Two-helix minibinder on a bacterial methylated-DNA--protein-cysteine methyltransferase

An arginine in a loop of the target is the residue that first catches the eye at this site: an exposed positive charge beside a helix whose neighbouring face is largely greasy. The target is a bacterial methylated-DNA--protein-cysteine methyltransferase, a repair protein that takes alkyl groups off damaged DNA and onto one of its own cysteines. Structures and binding outcomes here were all computed; none was measured.

Target sequence: MRWMSVPSPIGDLVLTADDGRLSRLEFGARQRRAGESGGRGPRVVGPPSPDEPVLAAAAEQLQAYFAGRLTEFDLPLSMAGSEFERAVWAELSRIPYGETRSYGDVARAVAGDVGASRAVGIANNHNPVAVIVPCHRVVGANRKLVGYGGGLDRKVFLLELEARVQLTTAGLFAP

Starting binder sequence: SEYERELMAFIRQVEPKLEAKWAEYRANRGEPDAPAVKRELERAERGLQTLRDVVRELRRQAQ

Structure prediction before any mutation:
């Protein structure tokens, strides 16, 4: 396992690679005040490997994404999960930049049945490669922003970023 | 909610520009690039709807 940390507008992103493929993108631990119970950041061991090719490529693409210059990631991924989880994550990757789908839409696509929406939500929250596999693009009924493993503030940020870029592409704002 | 106000102000600036772009598209439906222009405007409409969804969430959080 090789890893590195990438700064971003939504906090540090901790990237993990296995066998030359990106396997995790996790949000780093937030600074916590003395006396507060704290979540832990991702578990990584040893020094970072920023020169690992897939990690360097991911860092470059993430920088371009947050700058609004990249709308599709091109990275080799290796995501461990159940057959159902991998099917959900593959469907997430089909959601175009700046668009959203409901949990029901994803359930219908994956299982042929909107009744799987709660299971899709659980799988969506277990996404091992946040941002790059766009779990933030899944919304609840009536387009309600619900549930995001990285917190709703990060989801809001990502959705707003993508929407502003789409509006710029349509020529509604000068660069 | 300064963030919400800023986002609403942005939405209000975009809405008339997008409507003007639609009017231009409608006047030029015969041009070779009209299908691509339509697709761009449809993407912009989806982006604008996403921003409205964000505002709705920000308002819910303030309650």
């Amino acid at each position: 396992m090789r890893w590195m940390s990438v700064p971003s507008p939504i906090g540090d992103l901790v990237l993990t690679a296995d066998d030359g493929r990106l396997s995790r993108l996790e949000f780093g631990a937030r600074q916590r005040r003395a006396g507060e119970s704290g979540g832990r950041g991702p578990r990584v061991v040893g020094p970072p490997s920023p020169d690992e090719p897939v990690l360097a490529a991911a860092a470059e693409q993430l920088q371009a994404y947050f700058a609004g210059r990249l709308t599709e990631f091109d990275l080799p991924l290796s995501m461990a999960g159940s057959e159902f989880e991998r099917a959900v994550w593959a469907e997430l990757s089909r959601i175009p930049y700046g668009e959203t789908r409901s949990y029901g839409d994803v359930a219908r696509a994956v299982a042929g049945d909107v009744g799987a929406s709660r299971a899709v939500g659980i799988a969506n929250n277990h996404n091992p490669v946040a941002v790059i596999v766009p779990c933030h693009r899944v919304v609840g009924a009536n387009r309600k922003l619900v549930g995001y493993g990285g917190g709703l503030d990060r989801k809001v940020f990502l959705l707003e970023l993508e929407a502003r870029v789409q509006l710029t592409t349509a020529g509604l704002f000068a660069p | 909610s300064e963030y919400e106000r800023e986002l609403m102000a942005f939405i209000r600036q975009v809405e008339p520009k997008l409507e003007a772009k639609w009017a231009e598209y409608r006047a030029n439906r015969g041009e070779p690039d009209a299908p691509a222009v339509k697709r761009e405007l449809e993407r912009a409409e989806r982006g604008l709807q996403t921003l409205r969804d964000v505002v709705r969430e920000l308002r819910r959080q303030a309650q």

That arginine is R143. Around it, the target offers a helix running through V156, L159, E160, A163, R164 and L167, a tail loop with L172 and F173, and another loop carrying G98 and E99. The binder is a pair of helices. In the starting model its first helix covered the tail and part of the target helix, with Y3 and L7 near E160, F10 against R164, L167 and F173, and V14, K17, L18 and K21 around L172. Its second helix placed D53 in a salt bridge with R143, R46 in another with E99, and T50 and L51 against the target helix. Each mutant below was built on the template, meaning the best design so far, and replaced it only if it was predicted to bind better.

The first mutant was Y3F+K17R, both edits on the binder's first helix. Y3 had rested against V156 and E160 and hydrogen-bonded to E160, while K17 lay along L172. With the two edits, the binder was predicted to bind more tightly, and both were carried into the template. F3 kept its contact with E160 but gave up the hydrogen bond, and R17 reached F173 as well as L172. Arginine's longer, flatter end may suit that greasy tail, but the pair was never split, so neither edit can claim the gain.

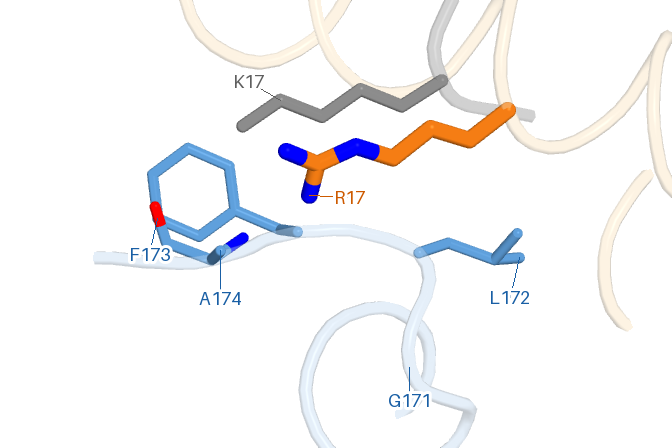
Close-up of K17R, with target residues G171, L172, F173 and A174. Dashes in these pictures mark polar contacts in a single prediction; the text counts only contacts that most of the models share.

Next came L58K+Q61N, near the end of the second helix. L58 had only grazed V156, and Q61 had only grazed L152 and D153. The short version for L58K+Q61N: likely no change in binding. K58 formed a salt bridge with E160, as opposite charges would allow, while N61 had no steady partner on the target. One plausible reading is that a new charge pair at the rim adds little, though contacts elsewhere also moved.

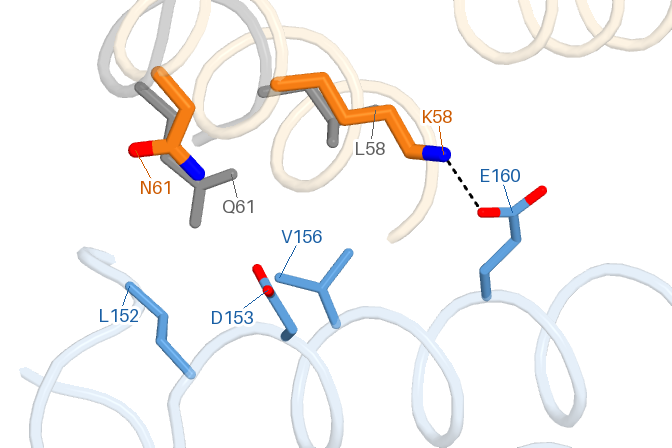
Close-up of L58K+Q61N, with target residues L152, D153, V156 and E160.

A44N+G47T changed two small residues on the second helix. A44 had sat loosely near Q166, L167 and L172, and G47, with no side chain to offer, had brushed G98, A163, Q166 and L167. Binding with this mutant was predicted to improve, and both edits joined the template. N44 now lay firmly against L167 and L172. T47 settled against A163, Q166 and L167, and its side chain hydrogen-bonded to the backbone of G98. Filling space that alanine and glycine had left thinly covered is the likely reason, although the two edits were not tested apart.

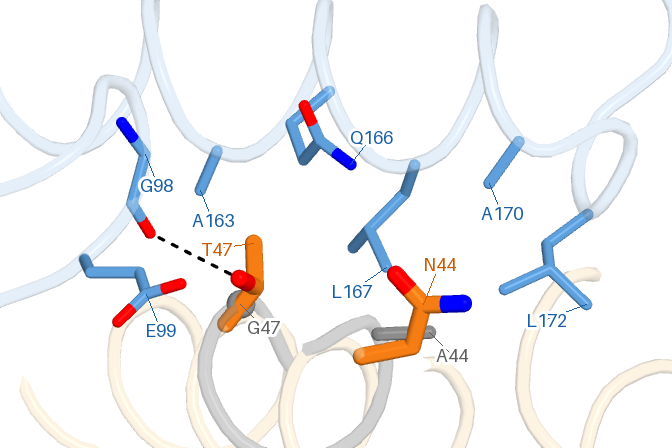
Close-up of G47T+A44N, with target residues G98, E99, A163, Q166, L167, A170 and L172.

V54I added a little bulk on the second helix, where V54 had been in light contact with L145, V156, L159 and E160. Following V54I, this binder was expected to bind the target about as strongly as before. I54 made fuller contact with L145, L159 and E160 but no longer touched V156. The swap is a modest one between greasy side chains, so a flat result is unsurprising.

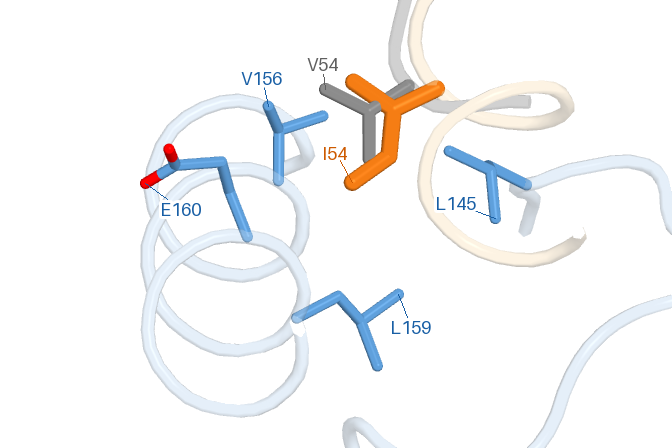
Close-up of V54I, with target residues L145, V156, L159 and E160.

F10L+T47L touched both helices. F10 had lain against R164, L167 and F173; T47 had its contacts with A163, Q166 and L167 and its hydrogen bond to the backbone of G98. With F10L+T47L, the binder was predicted to bind about as tightly as the template. L10 held on to R164 alone, and L47 rested on G98, Q166 and L167 without the hydrogen bond. Neighbouring F3 and L51 picked up contacts with V156 and L167, which may have offset the losses, but the pair hides what each edit did.

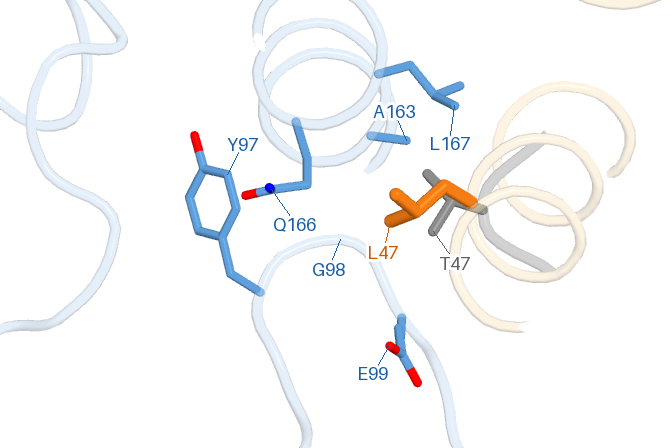
Close-up of T47L, with target residues Y97, G98, E99, A163, Q166 and L167.

L51Y put an aromatic ring in the middle of the second helix, where L51 had been seated against E160 and A163. The short version for L51Y: likely no real change. Y51 kept both neighbours, added R164, and hydrogen-bonded to E160. Meanwhile N44 lost its contact with L167. The position seems to have room for a larger side chain, but the extra hydrogen bond brought no visible predicted benefit.

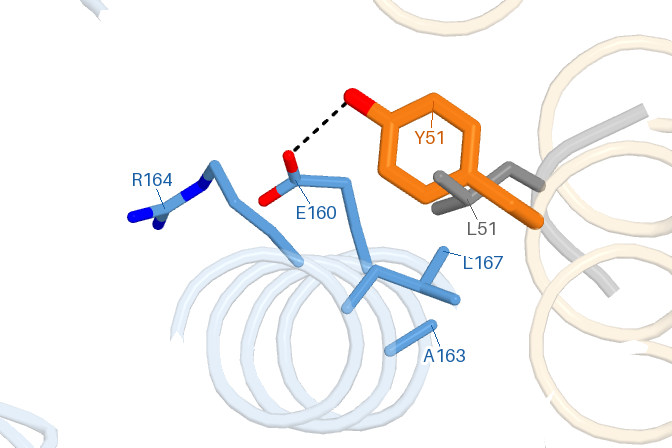
Close-up of L51Y, with target residues E160, A163, R164 and L167.

N44L+L48E made one position greasier and its neighbour charged. N44 had rested on L167 and L172, and L48 on L167. Binding with N44L+L48E was predicted to hold steady. L44 kept its old partners and added A170, while E48 drew back to a faint touch on L167. A greasy gain at one position may have paid for a greasy loss at the other, and T47 dropped its hydrogen bond to G98 without an evident penalty.

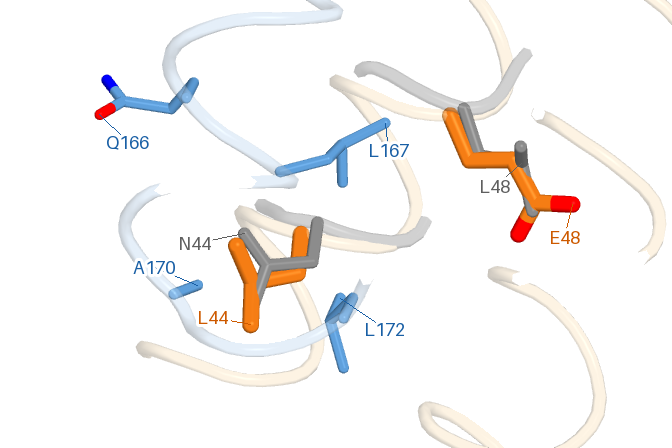
Close-up of N44L+L48E, with target residues Q166, L167, A170 and L172.

D53F+Q61M brought greasy side chains to the second helix. D53 had held R143 in a salt bridge, and Q61 had lightly touched D153. Following D53F+Q61M, this binder was predicted to bind the target more weakly. F53 spread over V139, R143, K144 and L145, and M61 sat against D153, so the mutant did not lack contact. What it lacked was the negative charge facing R143, the likeliest source of the loss, though Q61M cannot be excluded.

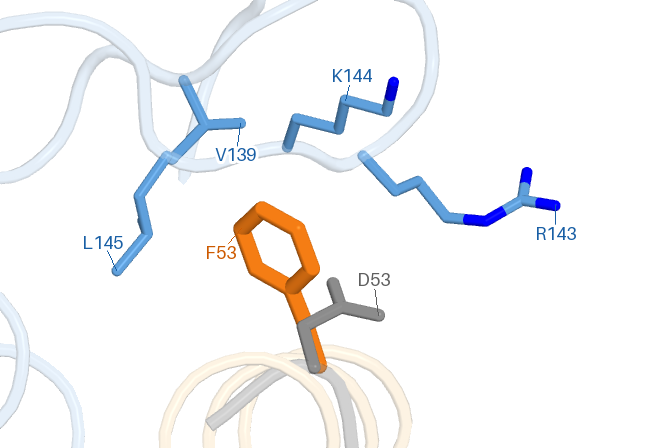
Close-up of D53F, with target residues V139, R143, K144 and L145.

V14W+D53Q paired a large ring on the first helix with an uncharged side chain on the second. V14 had nestled against L167 and L172; D53 still held its salt bridge with R143. With V14W+D53Q, the binder was predicted to bind far less tightly. W14 met L167, T168 and F173 but not L172, and Q53 made only passing contact with T100, V139 and R143. The whole binder also sat differently on the target, and F10 lost F173. Too much bulk at 14 and the missing charge at 53 could each have contributed.

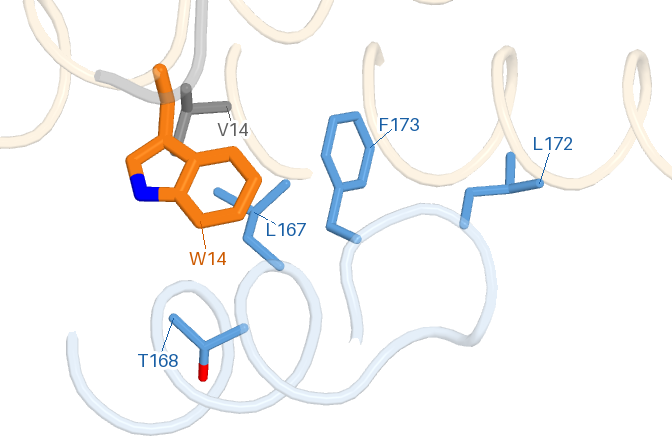
Close-up of V14W, with target residues L167, T168, L172 and F173.

F10W was a single edit, trading one aromatic ring for a larger one where F10 had touched R164, L167 and F173. The short version for F10W: likely worse binding. W10 stayed against R164 and F173 and gained E160, but lost L167, and N44 and L48 let go of L167 too. The wider ring probably fits less well beside that leucine.

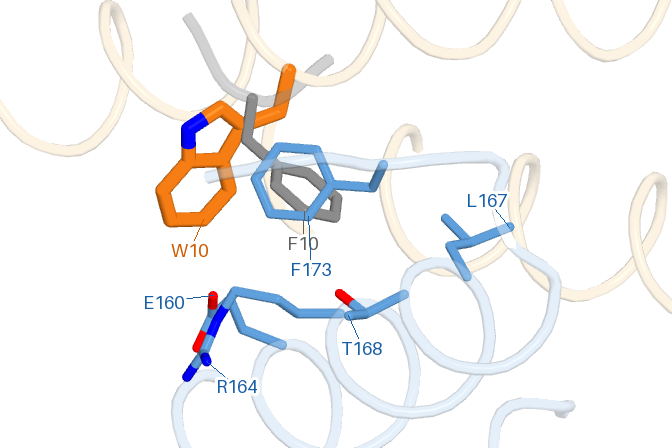
Close-up of F10W, with target residues E160, R164, L167, T168 and F173.

F10Y+D53N made two subtle changes, one hydroxyl added and one charge removed. F10 had its place against R164, L167 and F173, and D53 its salt bridge with R143. Binding with F10Y+D53N was predicted to worsen. Y10 kept all of its predecessor's neighbours and added hydrogen bonds to T168 and to the backbone of R164. N53 still lay against R143 and hydrogen-bonded to its backbone, but could not offer a charge. Losing that charge is the likelier cause, yet the tyrosine was not tested alone.

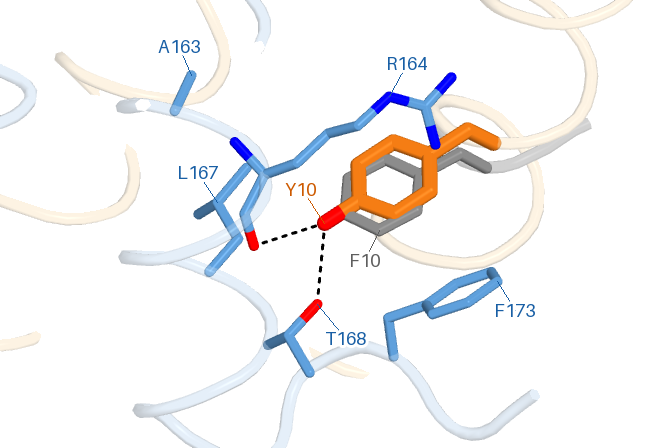
Close-up of F10Y, with target residues A163, R164, L167, T168 and F173.

E40F+V54W placed two aromatic rings on the second helix. E40 had barely met A170, and V54 had been in light contact with L145, V156, L159 and E160. Following E40F+V54W, this binder was expected to bind the target much more weakly. F40 lay against A170 and W54 against L145 and L159, while T47 and T50 found hydrogen bonds to Q166 and R143. Against that, R46 lost its salt bridge with E99. Tryptophan may simply be too large for position 54, where isoleucine had been tolerated, but E40F shares the blame.

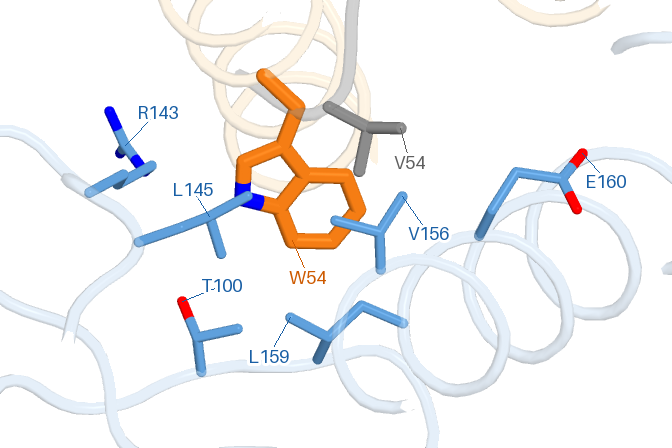
Close-up of V54W, with target residues T100, R143, L145, V156, L159 and E160.

K21V+D53E shortened one side chain and lengthened another. K21 had stretched along L172, and D53 had its salt bridge with R143. With K21V+D53E, the binder was predicted to bind far less tightly. V21 only skimmed L172. E53 stayed in contact with R143 and kept the negative charge, yet the salt bridge was gone from the model. The extra length of glutamate may not suit this spot, though K21V came along with it.

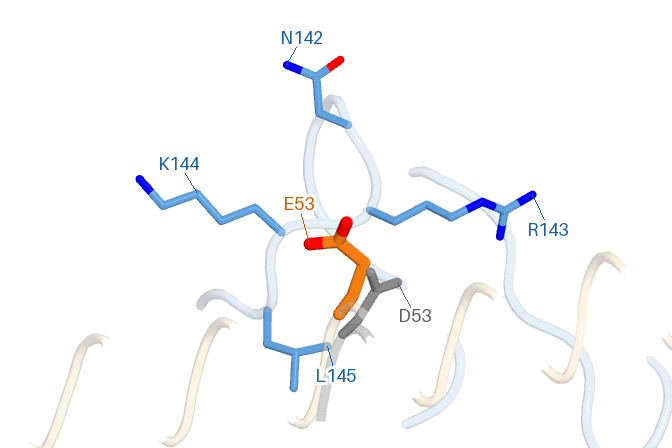
Close-up of D53E, with target residues N142, R143, K144 and L145.

K21A then cut the same lysine back by itself, removing its contact with L172. The short version for K21A: likely no change. A21 just touched L172, and although V14 and N44 also moved off that leucine, V14 took up F173 and L51 took up L167. The lysine's charge and length therefore seem dispensable here. That makes D53E the stronger suspect in the previous mutant, without proving it, since valine is not alanine.

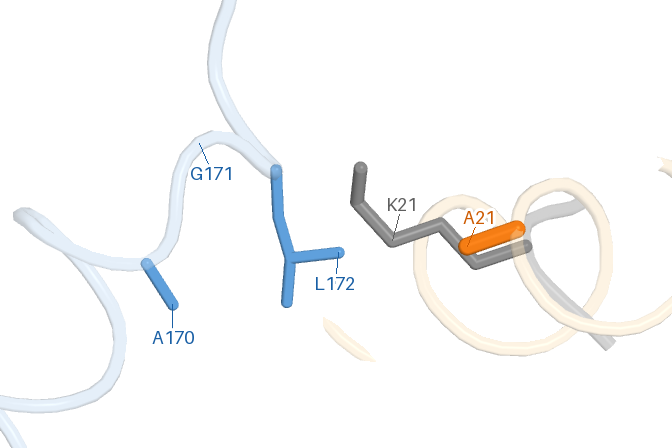
Close-up of K21A, with target residues A170, G171 and L172.

T47R+V54N put a long charged side chain and a small polar one on the second helix. T47 had touched A163, Q166 and L167 and hydrogen-bonded to the backbone of G98; V54 had its light contacts with L145, V156, L159 and E160. Binding with T47R+V54N was predicted to worsen sharply. R47 kept its neighbours on the helix but not the hydrogen bond, and N54 gained one to the backbone of V156. R43 lost its hydrogen bond to the backbone of Y97. A bulky charge at 47 and a polar group at 54 both look ill suited to largely greasy surroundings, but they cannot be separated.

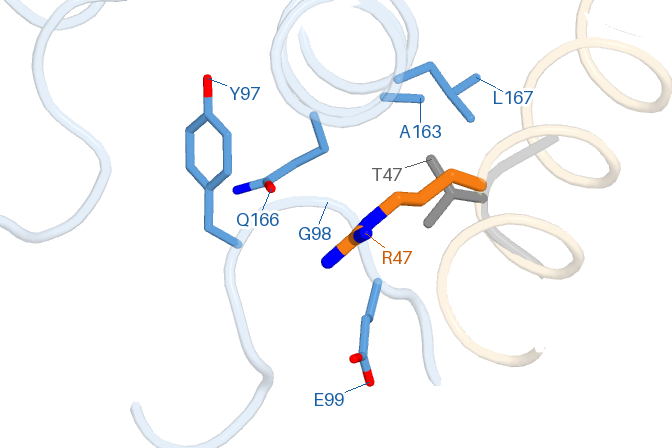
Close-up of T47R, with target residues Y97, G98, E99, A163, Q166 and L167.

L51V+E57A trimmed two side chains on the second helix. L51 had lain against E160 and A163, and E57 against L145. Following L51V+E57A, this binder was predicted to bind the target more weakly. V51 reached A163 and L167 only faintly and lost E160, whereas A57 still met L145. The shorter side chain at 51 probably left the target helix less well covered, with some doubt because E57 changed as well.

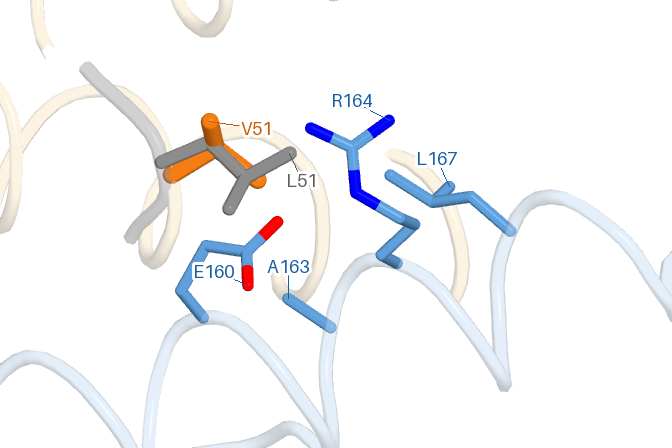
Close-up of L51V, with target residues E160, A163, R164 and L167.

F3H returned to the top of the first helix, where F3 had rested against E160 without a hydrogen bond. With F3H, the binder was predicted to bind more tightly, and the edit entered the template. H3 stayed against E160 and hydrogen-bonded to it. A polar ring that can also carry positive charge is a natural neighbour for a glutamate, which is the likely reason. The only contact lost elsewhere was L48 against L167.

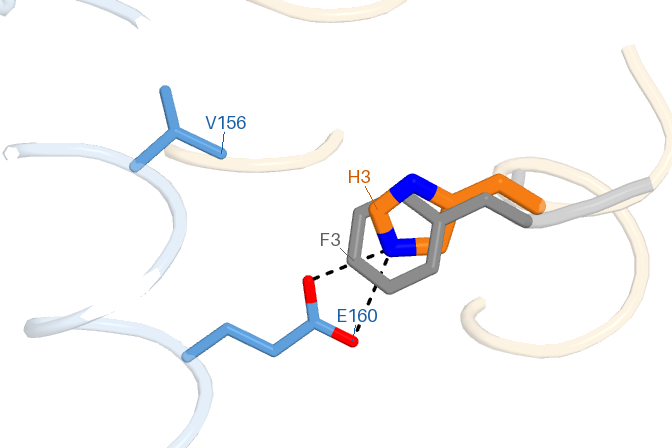
Close-up of F3H, with target residues V156 and E160.

No later mutant displaced this one, so it was the overall best. It carries Y3H, K17R, A44N and G47T relative to the start, and was predicted to bind far better than the starting design.

Final binder sequence: SEHERELMAFIRQVEPRLEAKWAEYRANRGEPDAPAVKRELERNERTLQTLRDVVRELRRQAQ

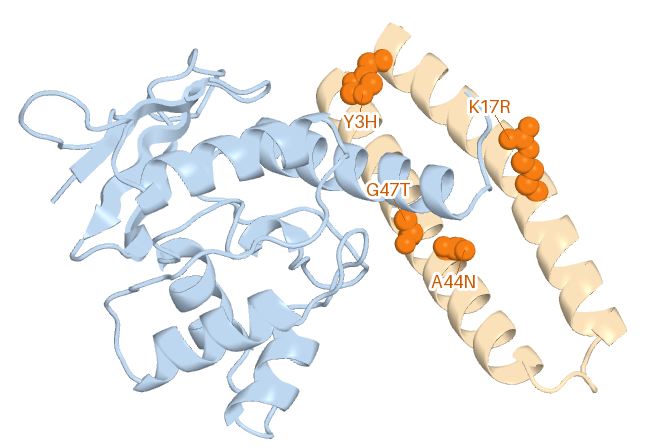
The whole final complex, with the target in pale blue, the binder in pale orange, and the side chains that differ from the start shown as orange spheres.

What the predictions favor, then, is a binder that respects a few charges and covers the greasy surface between them. Position 53 faces R143 and wants aspartate. Phenylalanine, glutamine, asparagine and glutamate all came with weaker predicted binding, and although each had a partner edit, the pattern is consistent: neither greasy contact nor a neutral hydrogen bond made up for the salt bridge, and glutamate did not restore it.

Position 3 faces E160, where histidine was favored over phenylalanine in a clean comparison. A hydrogen bond there is not the whole story, because the original tyrosine had one too and was replaced, alongside K17R, in a mutant predicted to be better. Arginine at 17, over L172 and F173, is reasonable on the same paired evidence.

Position 10 wants a greasy side chain of moderate size against R164, L167 and F173. Phenylalanine served well, tryptophan was predicted to be worse on its own, and leucine was tolerated alongside T47L. Position 14 is best kept small and greasy, with the caution that tryptophan there was tried only together with a change at 53.

On the second helix, asparagine and threonine at 44 and 47 were favored as a pair over alanine and glycine. Leucine was tolerated at either position in mixed company; arginine at 47 is best avoided. Threonine's hydrogen bond to G98 came and went without a clear cost, and is absent from the final model, so filling the space probably matters more. Position 51 needs enough size to cover E160 and A163, as leucine or tyrosine does. Position 54 accepts valine or isoleucine, while tryptophan and asparagine each appeared in much weaker predicted mutants. Position 21 is forgiving, since alanine did as well as lysine.

The broader lesson is that new contacts alone were a poor guide. Several mutants gained hydrogen bonds or greasy contacts and were still predicted to bind no better, or worse, most clearly when the charge facing R143 was lost.